Student: The target is a bacterial CENP-V/GFA domain-containing protein, with this sequence: MSELSMIKGSCLCGAVNISTSSINHHLAACHCNMCRKWGGAALLGVECNDGISFEGEENIQVYQSSQWAERGFCQKCGSNLFYRLKENNHYYVPVGIFDNADNLVFDLEVFIEEKPNYYSFANETKKMTGEELFSMFSSSSEKE

The starting design is an 88-residue minibinder: SKKEDKLMLREMLKGVNEFDPDVLAKFFIKQAKRSGIYKAQFMTYFFGQKMTSKNRKKLLKKFLKYAKSKNPKVAKSAAELAEVIKQQ

Predicted structure:
């Protein structure tokens, strides 16, 4: 049952393998400067909700990209493997890492004000600025 | 209030370099209290990247001033936010 729902992927050279039992099927693109420097383009990242695991962890190098997040990559081939939020331990994996993530809906673009003019996605997406994302932070901290 | 913070963020996105550095420092320190240090660091980084070098230096000076606050939570938050600006 859970084995049939496992989503699997690897770095380009195969030294690192990733698997997860649950993903958010609503795929988002991040246009922020940091993501574009990291991968050469907008990050199309899959949020891994639960059960992420790695094989070949000794080949993962972690870069502390900010005080609040880190980025992992394969030290042998350079494949970018994840962006991790430290506060809640949420992983965002570049979608191309996964071999069998087929039921995705690309419907969200964030940091839209940082998107350069030389590309646009044809998909119909909700477009959010950094300010709009930051406004949501206050809502999550006011739990009943 | 949440409404006041949303309006402030909106105005900052329009022109962060027009803000008094002391007002900005107080705002970011307040966000650390309200939303946690990681979110405040993210906000400080985001707007810091939109600031001129001159204004970032002024903001850094304000954070360093608040890092000497007698309120330990304010002092710690200000010091951690100062580090975000120093790395830019």
């Amino acid at each position: 049952m859970s084995e049939l729902s496992m989503i699997k992927g690897s770095c380009l050279c195969g030294a690192v393998n990733i698997s997860t039992s649950s993903i958010n099927h609503h795929l988002a693109a991040c246009h922020c400067n940091m993501c574009r420097k990291w991968g050469g383009a907008a990050l199309l990242g899959v949020e891994c909700n639960d059960g992420i695991s790695f094989e070949g962890e000794e080949n993962i190098q972690v870069y502390q990209s900010s005080q609040w997040a880190e980025r992992g990559f394969c030290q042998k081939c350079g494949s970018n493997l994840f962006y991790r939020l430290k506060e809640n331990n949420h992983y965002y994996v570049p979608v191309g890492i996964f071999d069998n993530a087929d039921n995705l809906v690309f419907d969200l673009e964030v940091f839209i004000e940082e998107k350069p003019n030389y590309y646009s996605f044809a998909n119909e997406t909700k477009k959010m600025t950094g300010e709009e994302l930051f406004s949501m932070f206050s809502s999550s901290s006011e739990k009943e | 209030s949440k409404k006041e913070d949303k309006l402030m963020l909106r105005e900052m996105l329009k022109g962060v370099n027009e803000f008094d550095p002391d007002v900005l420092a107080k705002f970011f320190i307040k966000q650390a209290k309200r939303s946690g240090i990681y979110k405040a660091q993210f906000m400080t980084y985001f707007f810091g990247q939109k600031m001129t070098s001159k204004n970032r230096k002024k903001l850094l000076k304000k954070f360093l001033k608040y890092a000497k606050s007698k309120n330990p939570k304010v002092a710690k938050s200000a010091a951690e936010l100062a580090e975000v600006i120093k790395q830019q």

Where do they meet?

Tutor: The site centres on the target's aromatic residues Trp68, Phe111, Phe134 and Phe137, bordered by polar and acidic ones such as Gln67, Glu87, Glu113 and Glu131. The binder's third helix lies across this patch, presenting Tyr38, Phe42, Met43, Tyr45, Phe46 and Phe47, while its Lys39 pairs with target Glu87. Its first helix runs along the target from Thr129 to Ser138. All the structures and effects here are computed predictions, and real binding may differ.

Each step mutates the best design so far, which we call the parent.

Student: What do Arg10Glu and Gln41Thr together do to the binder's affinity for the target?

Tutor: They are predicted to lower it. In the parent, Arg10 on the first helix rests against target Glu131, and Gln41 on the third meets target Gln67 and Trp68. The variant cannot be placed reliably, so its contacts are unknown. A glutamate might repel Glu131, and threonine may be too short to stand in for glutamine, but the two effects can't be separated. The starting design remains the parent.

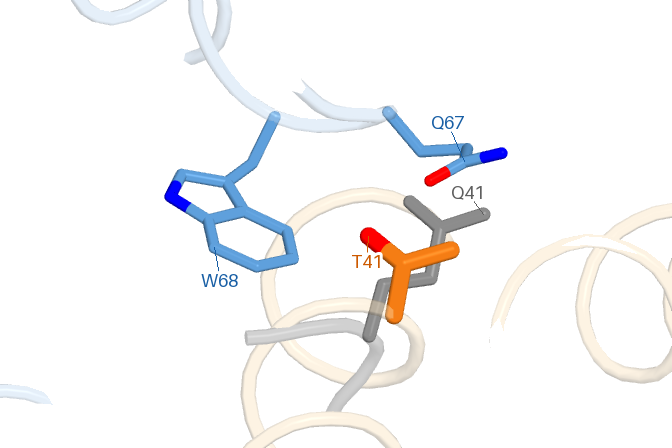
Gln41Thr beside target Gln67 and Trp68, with the old side chain in gray, the new one in orange and target residues in blue. These views use one predicted model apiece and draw its polar contacts as dashes; a bond that most other predictions lack is treated as absent in the text.

Student: Lys2Ser with Phe42Met: keep or toss, binding-wise?

Tutor: Keep; predicted binding improves, and this becomes the parent. Lys2 lies against target Ser138, whereas Ser2 only grazes Ser138 and Glu142. Phe42 sits among target Trp68, Phe111, Phe134 and Phe137, and Met42 retains just Trp68 and Phe137. Those reduced contacts don't explain the gain. A flexible methionine may settle more easily between the rings, though neither mutation can take the credit alone.

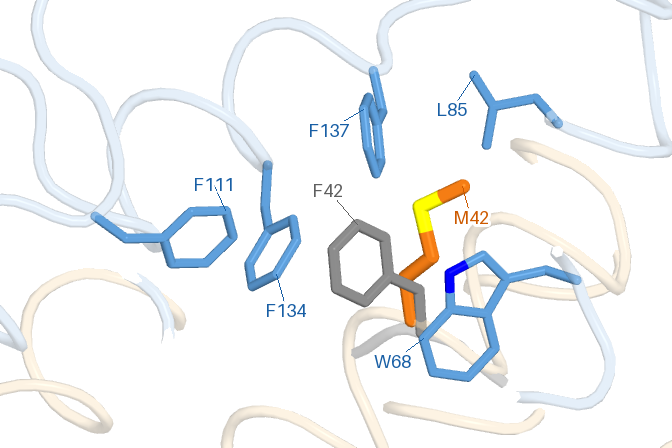
Phe42Met among target Trp68, Leu85, Phe111, Phe134 and Phe137.

Student: Would Gln41Leu help or hurt the interaction with the target?

Tutor: Hurt, according to the prediction. The binder's Gln41 touches both Gln67 and Trp68 on the target, while leucine here touches only Trp68. Leucine is similar in size but cannot hydrogen-bond through its side chain, so an amide may be the better match for this partly polar edge. Gln41 stays.

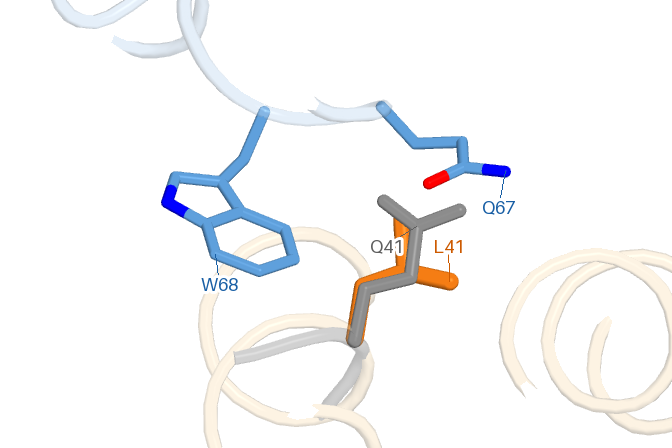
Gln41Leu next to target Gln67 and Trp68.

Student: Would ordering Ser35Leu give me a better binder than I have now?

Tutor: Yes, a better binder is expected. Ser35, on the binder's second helix, hydrogen-bonds to the backbone of target Phe137. Leucine gives up that bond and nestles against Phe137 and Ser138. Covering the aromatic residue with a nonpolar side chain is probably worth more than a hydrogen bond that water can also supply. Leu35 joins the parent.

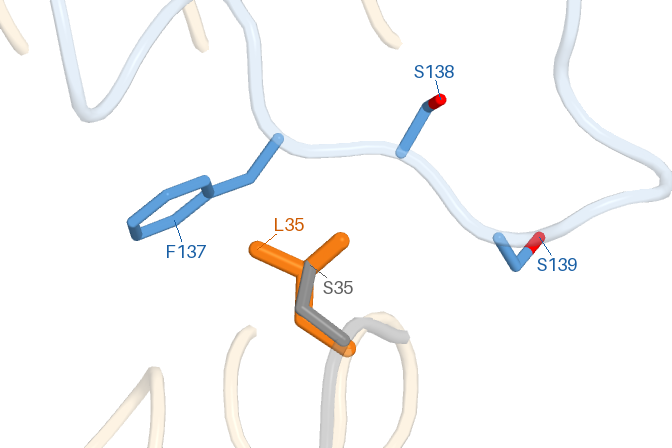
Ser35Leu with target Phe137, Ser138 and Ser139.

Student: What does Leu35Pro do to affinity?

Tutor: It lowers predicted affinity sharply. The parent's leucine lies against target Phe137 and Ser138, but with proline no dependable bound arrangement emerges. Proline lacks the backbone amide hydrogen that a helix uses, so it may distort the second helix as well as remove leucine's packing. We hold on to Leu35.

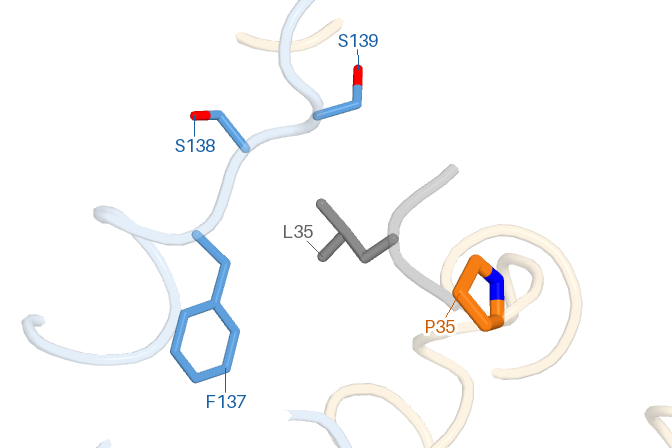
Leu35Pro laid onto the parent's pose, near target Phe137, Ser138 and Ser139.

Student: Lys3Leu plus Val84His: keep or toss?

Tutor: Toss; modelled binding is far worse. Lys3 brushes target Glu144, and Leu3 finds no lasting partner. On the fifth helix, Val84 meets target Gln67, while His84 reaches Trp68 too, and binder Gln41 gains a hydrogen bond to Gln67. These added contacts don't account for the loss, a reminder that touching more of the target need not improve a design.

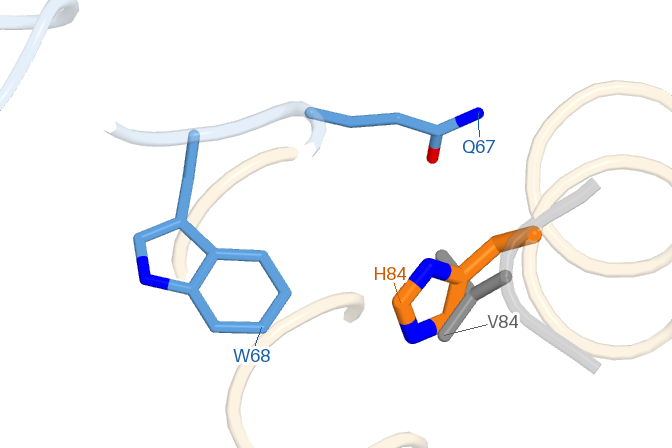
Val84His beside target Gln67 and Trp68.

Student: Would Leu9Ile help or hurt?

Tutor: It is predicted to hurt a great deal. Leu9, on the first helix, sits against target Phe134, whereas isoleucine only skims Glu131, Phe134 and Ser138. Binder Leu13 also loses target Thr129, and binder Met43 loses target Phe137, although Ser2 gains a hydrogen bond to target Glu142. Isoleucine branches closer to the backbone, and that change of shape may unsettle the surrounding packing. Leu9 stays.

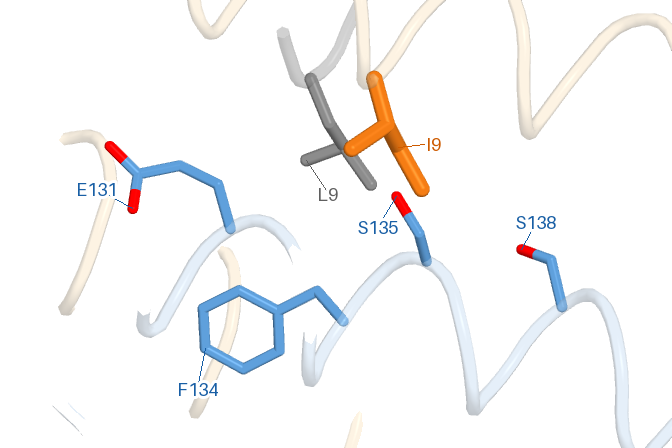
Leu9Ile with target Glu131, Phe134, Ser135 and Ser138.

Student: Would Arg34Pro give me a better binder than the parent?

Tutor: No, a worse one is predicted. Arg34, on the second helix, leans on target Glu142, and proline makes no stable contact. Binder Ser2 picks up Glu142 and Lys6 hydrogen-bonds to target Ser139, but Met43 comes away from target Phe137. Losing a positive charge near an acid and straining the helix could both contribute, so the arginine remains.

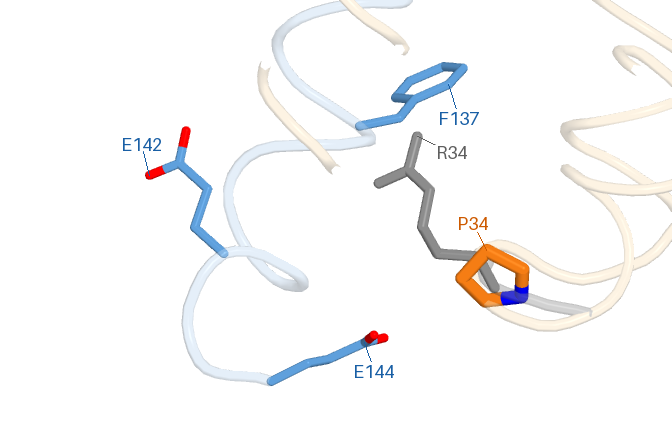
Arg34Pro near target Phe137, Glu142 and Glu144.

Student: What do Lys39Val and Lys50Arg do to affinity?

Tutor: They greatly reduce it in the prediction, so neither is kept. Val39 still touches target Phe137 but cannot form lysine's salt bridge with Glu87. Further along the third helix, Arg50 makes a salt bridge to target Glu113, where Lys50 only grazes Glu113 and Glu114. Binder Lys6 gains a hydrogen bond to target Ser139 and Met42 reaches target Phe134, while Met43 loses Phe137. The missing Glu87 pairing is a plausible cause, though this step doesn't isolate it.

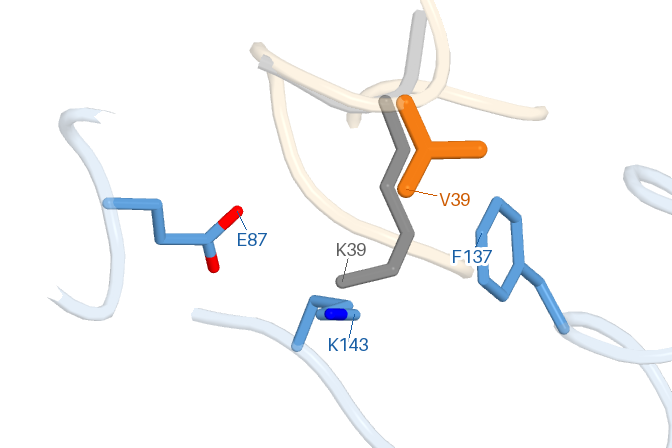
Lys39Val with target Glu87, Phe137 and Lys143.

Student: Phe46Val: keep or toss, binding-wise?

Tutor: Toss; computed binding falls steeply. In the parent, Phe46 extends from the third helix to target Phe111, Glu113, Gly130 and Phe134. The valine variant has no trustworthy placement on the target. Such a small side chain probably leaves a gap where the ring fits between the target's phenylalanines.

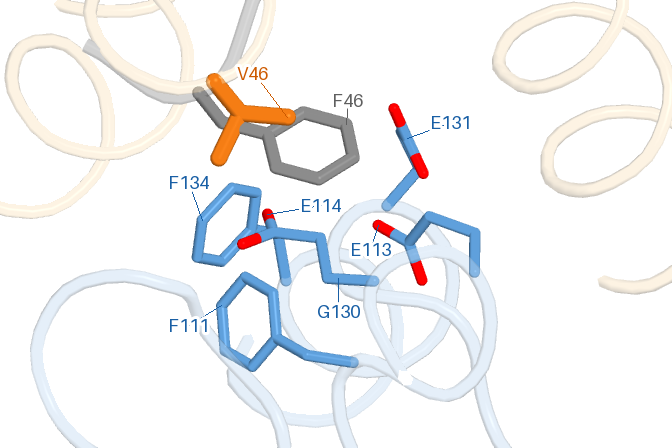
Phe46Val among target Phe111, Glu113, Gly130 and Phe134.

Student: Would Lys3His help or hurt the interaction?

Tutor: Neither, really; predicted binding is about the same. Lys3, at the start of the first helix, has only a glancing contact with target Glu144, and histidine has no persistent one. That contact seems to contribute little, and the parent is unchanged.

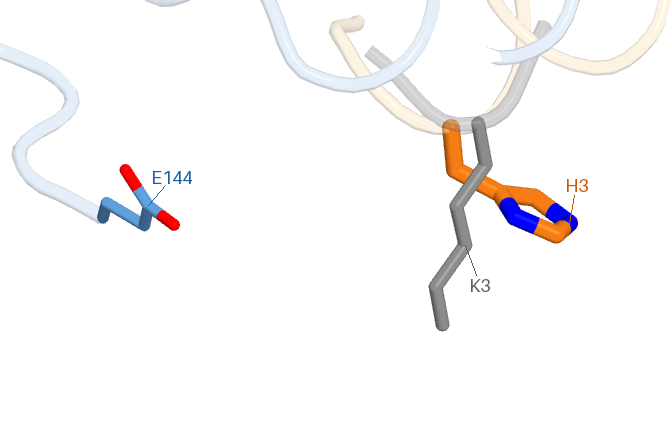
Lys3His near target Glu144.

Student: Would ordering Leu9Ala with Gln87Met get me a better binder?

Tutor: No, a far worse one is expected. Ala9 touches target Ser135 in place of Phe134, while position 87 only brushes target Gln67 before and after. The binder's Lys6, Leu13 and Phe46 lose target Ser135, Thr129 and Glu113, respectively. Binder Met42 gains Phe134 and Lys50 forms a salt bridge with target Glu131, apparently without compensating. Given Leu9Ile, I suspect the loss of leucine, but Met87 may share the blame. Both mutations are dropped.

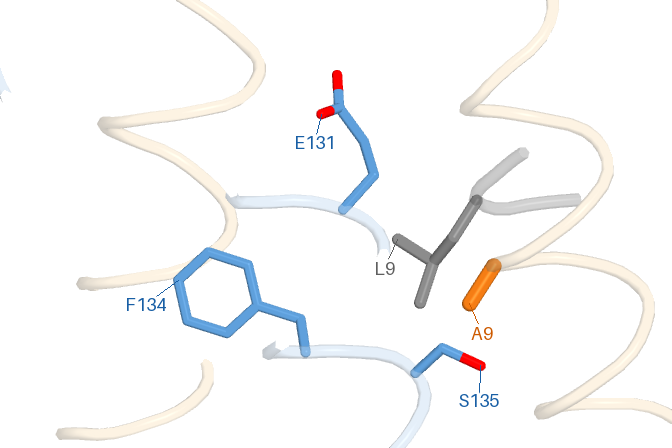
Leu9Ala beside target Glu131, Phe134 and Ser135.

Student: What does Lys39Trp do to the binder's affinity?

Tutor: It lowers the modelled affinity by a wide margin. Lys39 offers its charged tip to target Glu87 and lies along Phe137; with tryptophan, the binder's position becomes uncertain. Tryptophan is bulky and valine small, yet neither is charged and both appear in much poorer variants, which suggests the salt bridge matters. Lys39 stays.

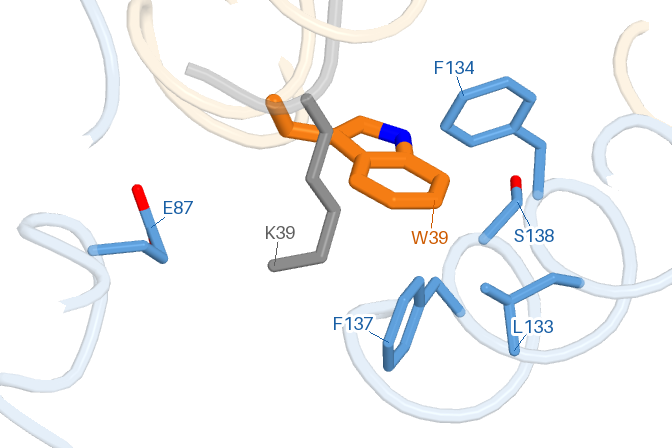
Lys39Trp with target Glu87, Leu133, Phe134 and Phe137.

Student: Do I keep or toss Tyr45Arg?

Tutor: Toss; binding is predicted to be much weaker. Tyr45, on the third helix, covers target Met34 and Trp68. No reliable complex emerges with arginine, so I can't describe new contacts. A methionine and a tryptophan make a largely nonpolar surface, which probably suits an aromatic ring better than a flexible, charged chain.

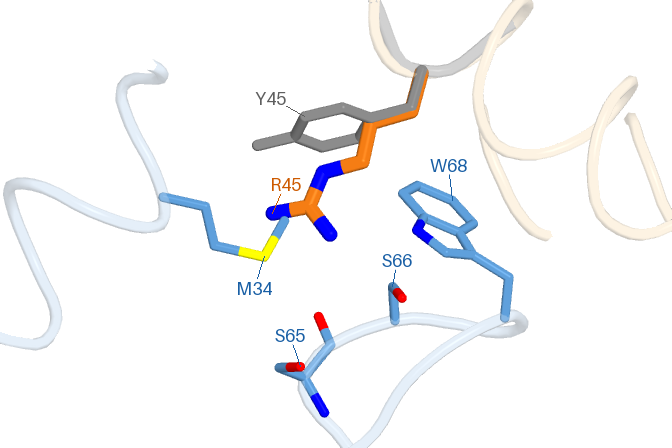
Tyr45Arg laid onto the parent's pose, near target Met34, Ser65, Ser66 and Trp68.

Student: Would Met42Ser help or hurt?

Tutor: Hurt, as modelled. The binder's Met42 spans target Trp68 and Phe137, and serine reaches only Trp68. A short polar group probably underfills this aromatic hollow. So although position 42 can do without a ring, it seems to need some nonpolar bulk, and methionine is retained.

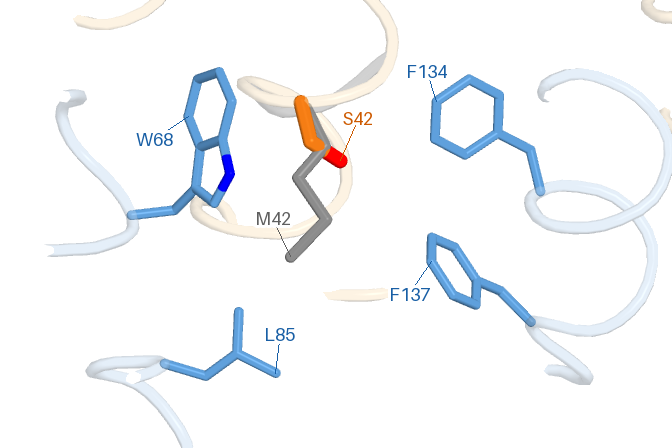
Met42Ser among target Trp68, Leu85, Phe134 and Phe137.

Student: With Leu35 now in the parent, would Gln41Leu give me a better binder?

Tutor: No, the prediction is again a worse binder. This time leucine keeps both target Gln67 and Trp68, just as glutamine does, so a lost contact can't be the explanation. A preference for the polar amide would fit both results. Gln41 remains.

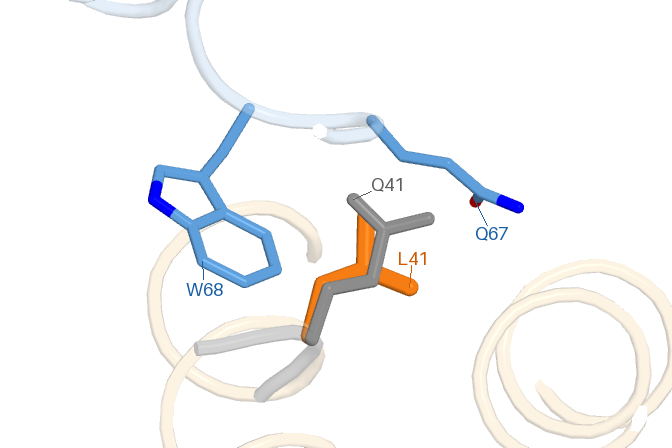
Gln41Leu alongside target Gln67 and Trp68.

Student: What do Leu35Glu and Met43Val together do to affinity?

Tutor: Predicted affinity drops a long way. Glu35 keeps target Ser138 and Val43 keeps target Phe134, but each loses its predecessor's contact with target Phe137. A charged group at one position and a shorter chain at the other probably leave that ring poorly covered. Their shares of the loss are unknown, and neither is carried forward.

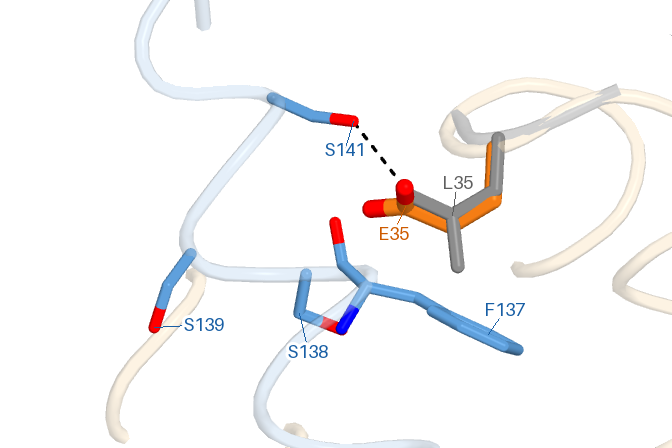
Leu35Glu with target Phe137, Ser138, Ser139 and Ser141.

Student: Leu13Phe: keep or toss, binding-wise?

Tutor: Keep; computed binding improves. Leu13, on the first helix, rests on target Thr129 and Glu131. Phenylalanine preserves both contacts and extends to target Glu113. Even polar side chains have carbon surfaces to pack against, and the broader ring may cover them more fully. This becomes the parent.

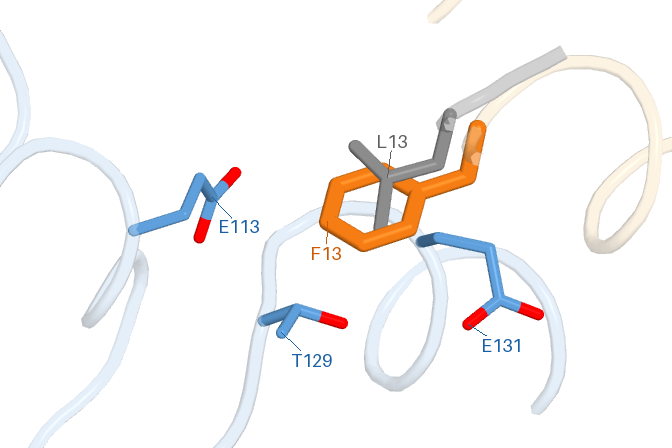
Leu13Phe beside target Glu113, Thr129 and Glu131.

Student: Which design comes out best overall?

Tutor: The one carrying Lys2Ser, Leu13Phe, Ser35Leu and Phe42Met: SSKEDKLMLREMFKGVNEFDPDVLAKFFIKQAKRLGIYKAQMMTYFFGQKMTSKNRKKLLKKFLKYAKSKNPKVAKSAAELAEVIKQQ

It is predicted to bind far better than the starting design, and its interface is modelled with confidence.

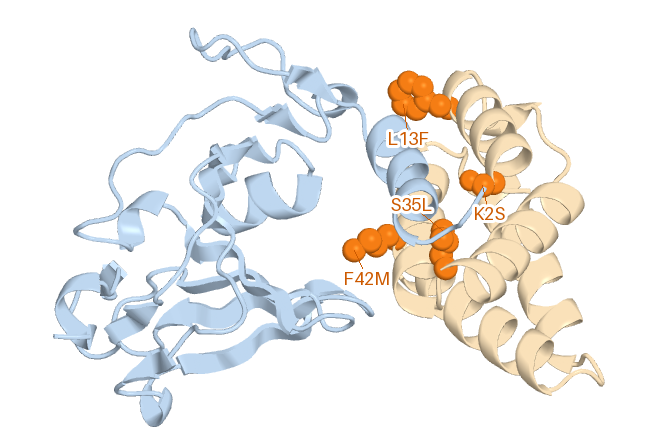
The whole final complex, with the target in pale blue, the binder in pale orange and the side chains that differ from the start as orange spheres.

Student: So what does this target want from a binder?

Tutor: The predictions favor well-fitted nonpolar side chains over its aromatic patch. On the binder's third helix, that means rings at 45 and 46, with Tyr45 on target Met34 and Trp68, and Phe46 on target Phe111 and Phe134. Long, flexible methionines at 42 and 43 lie against target Phe137, though part of the support for them comes from paired mutations. From the neighbouring helices, the predictions favor Leu35 on target Phe137, Leu9 on target Phe134, and Phe13 across target Glu113, Thr129 and Glu131.

Around the edge they favor polar partners: binder Lys39 and Arg34 in salt bridges with target Glu87 and Glu142, respectively, and binder Gln41 beside target Gln67.

They argue against proline in the second helix, against shrinking the central hydrophobic residues or making them charged, and against replacing those polar partners with nonpolar ones. Shape deserves as much care as chemistry, since at binder position 9 even isoleucine is predicted to be a very poor substitute for leucine.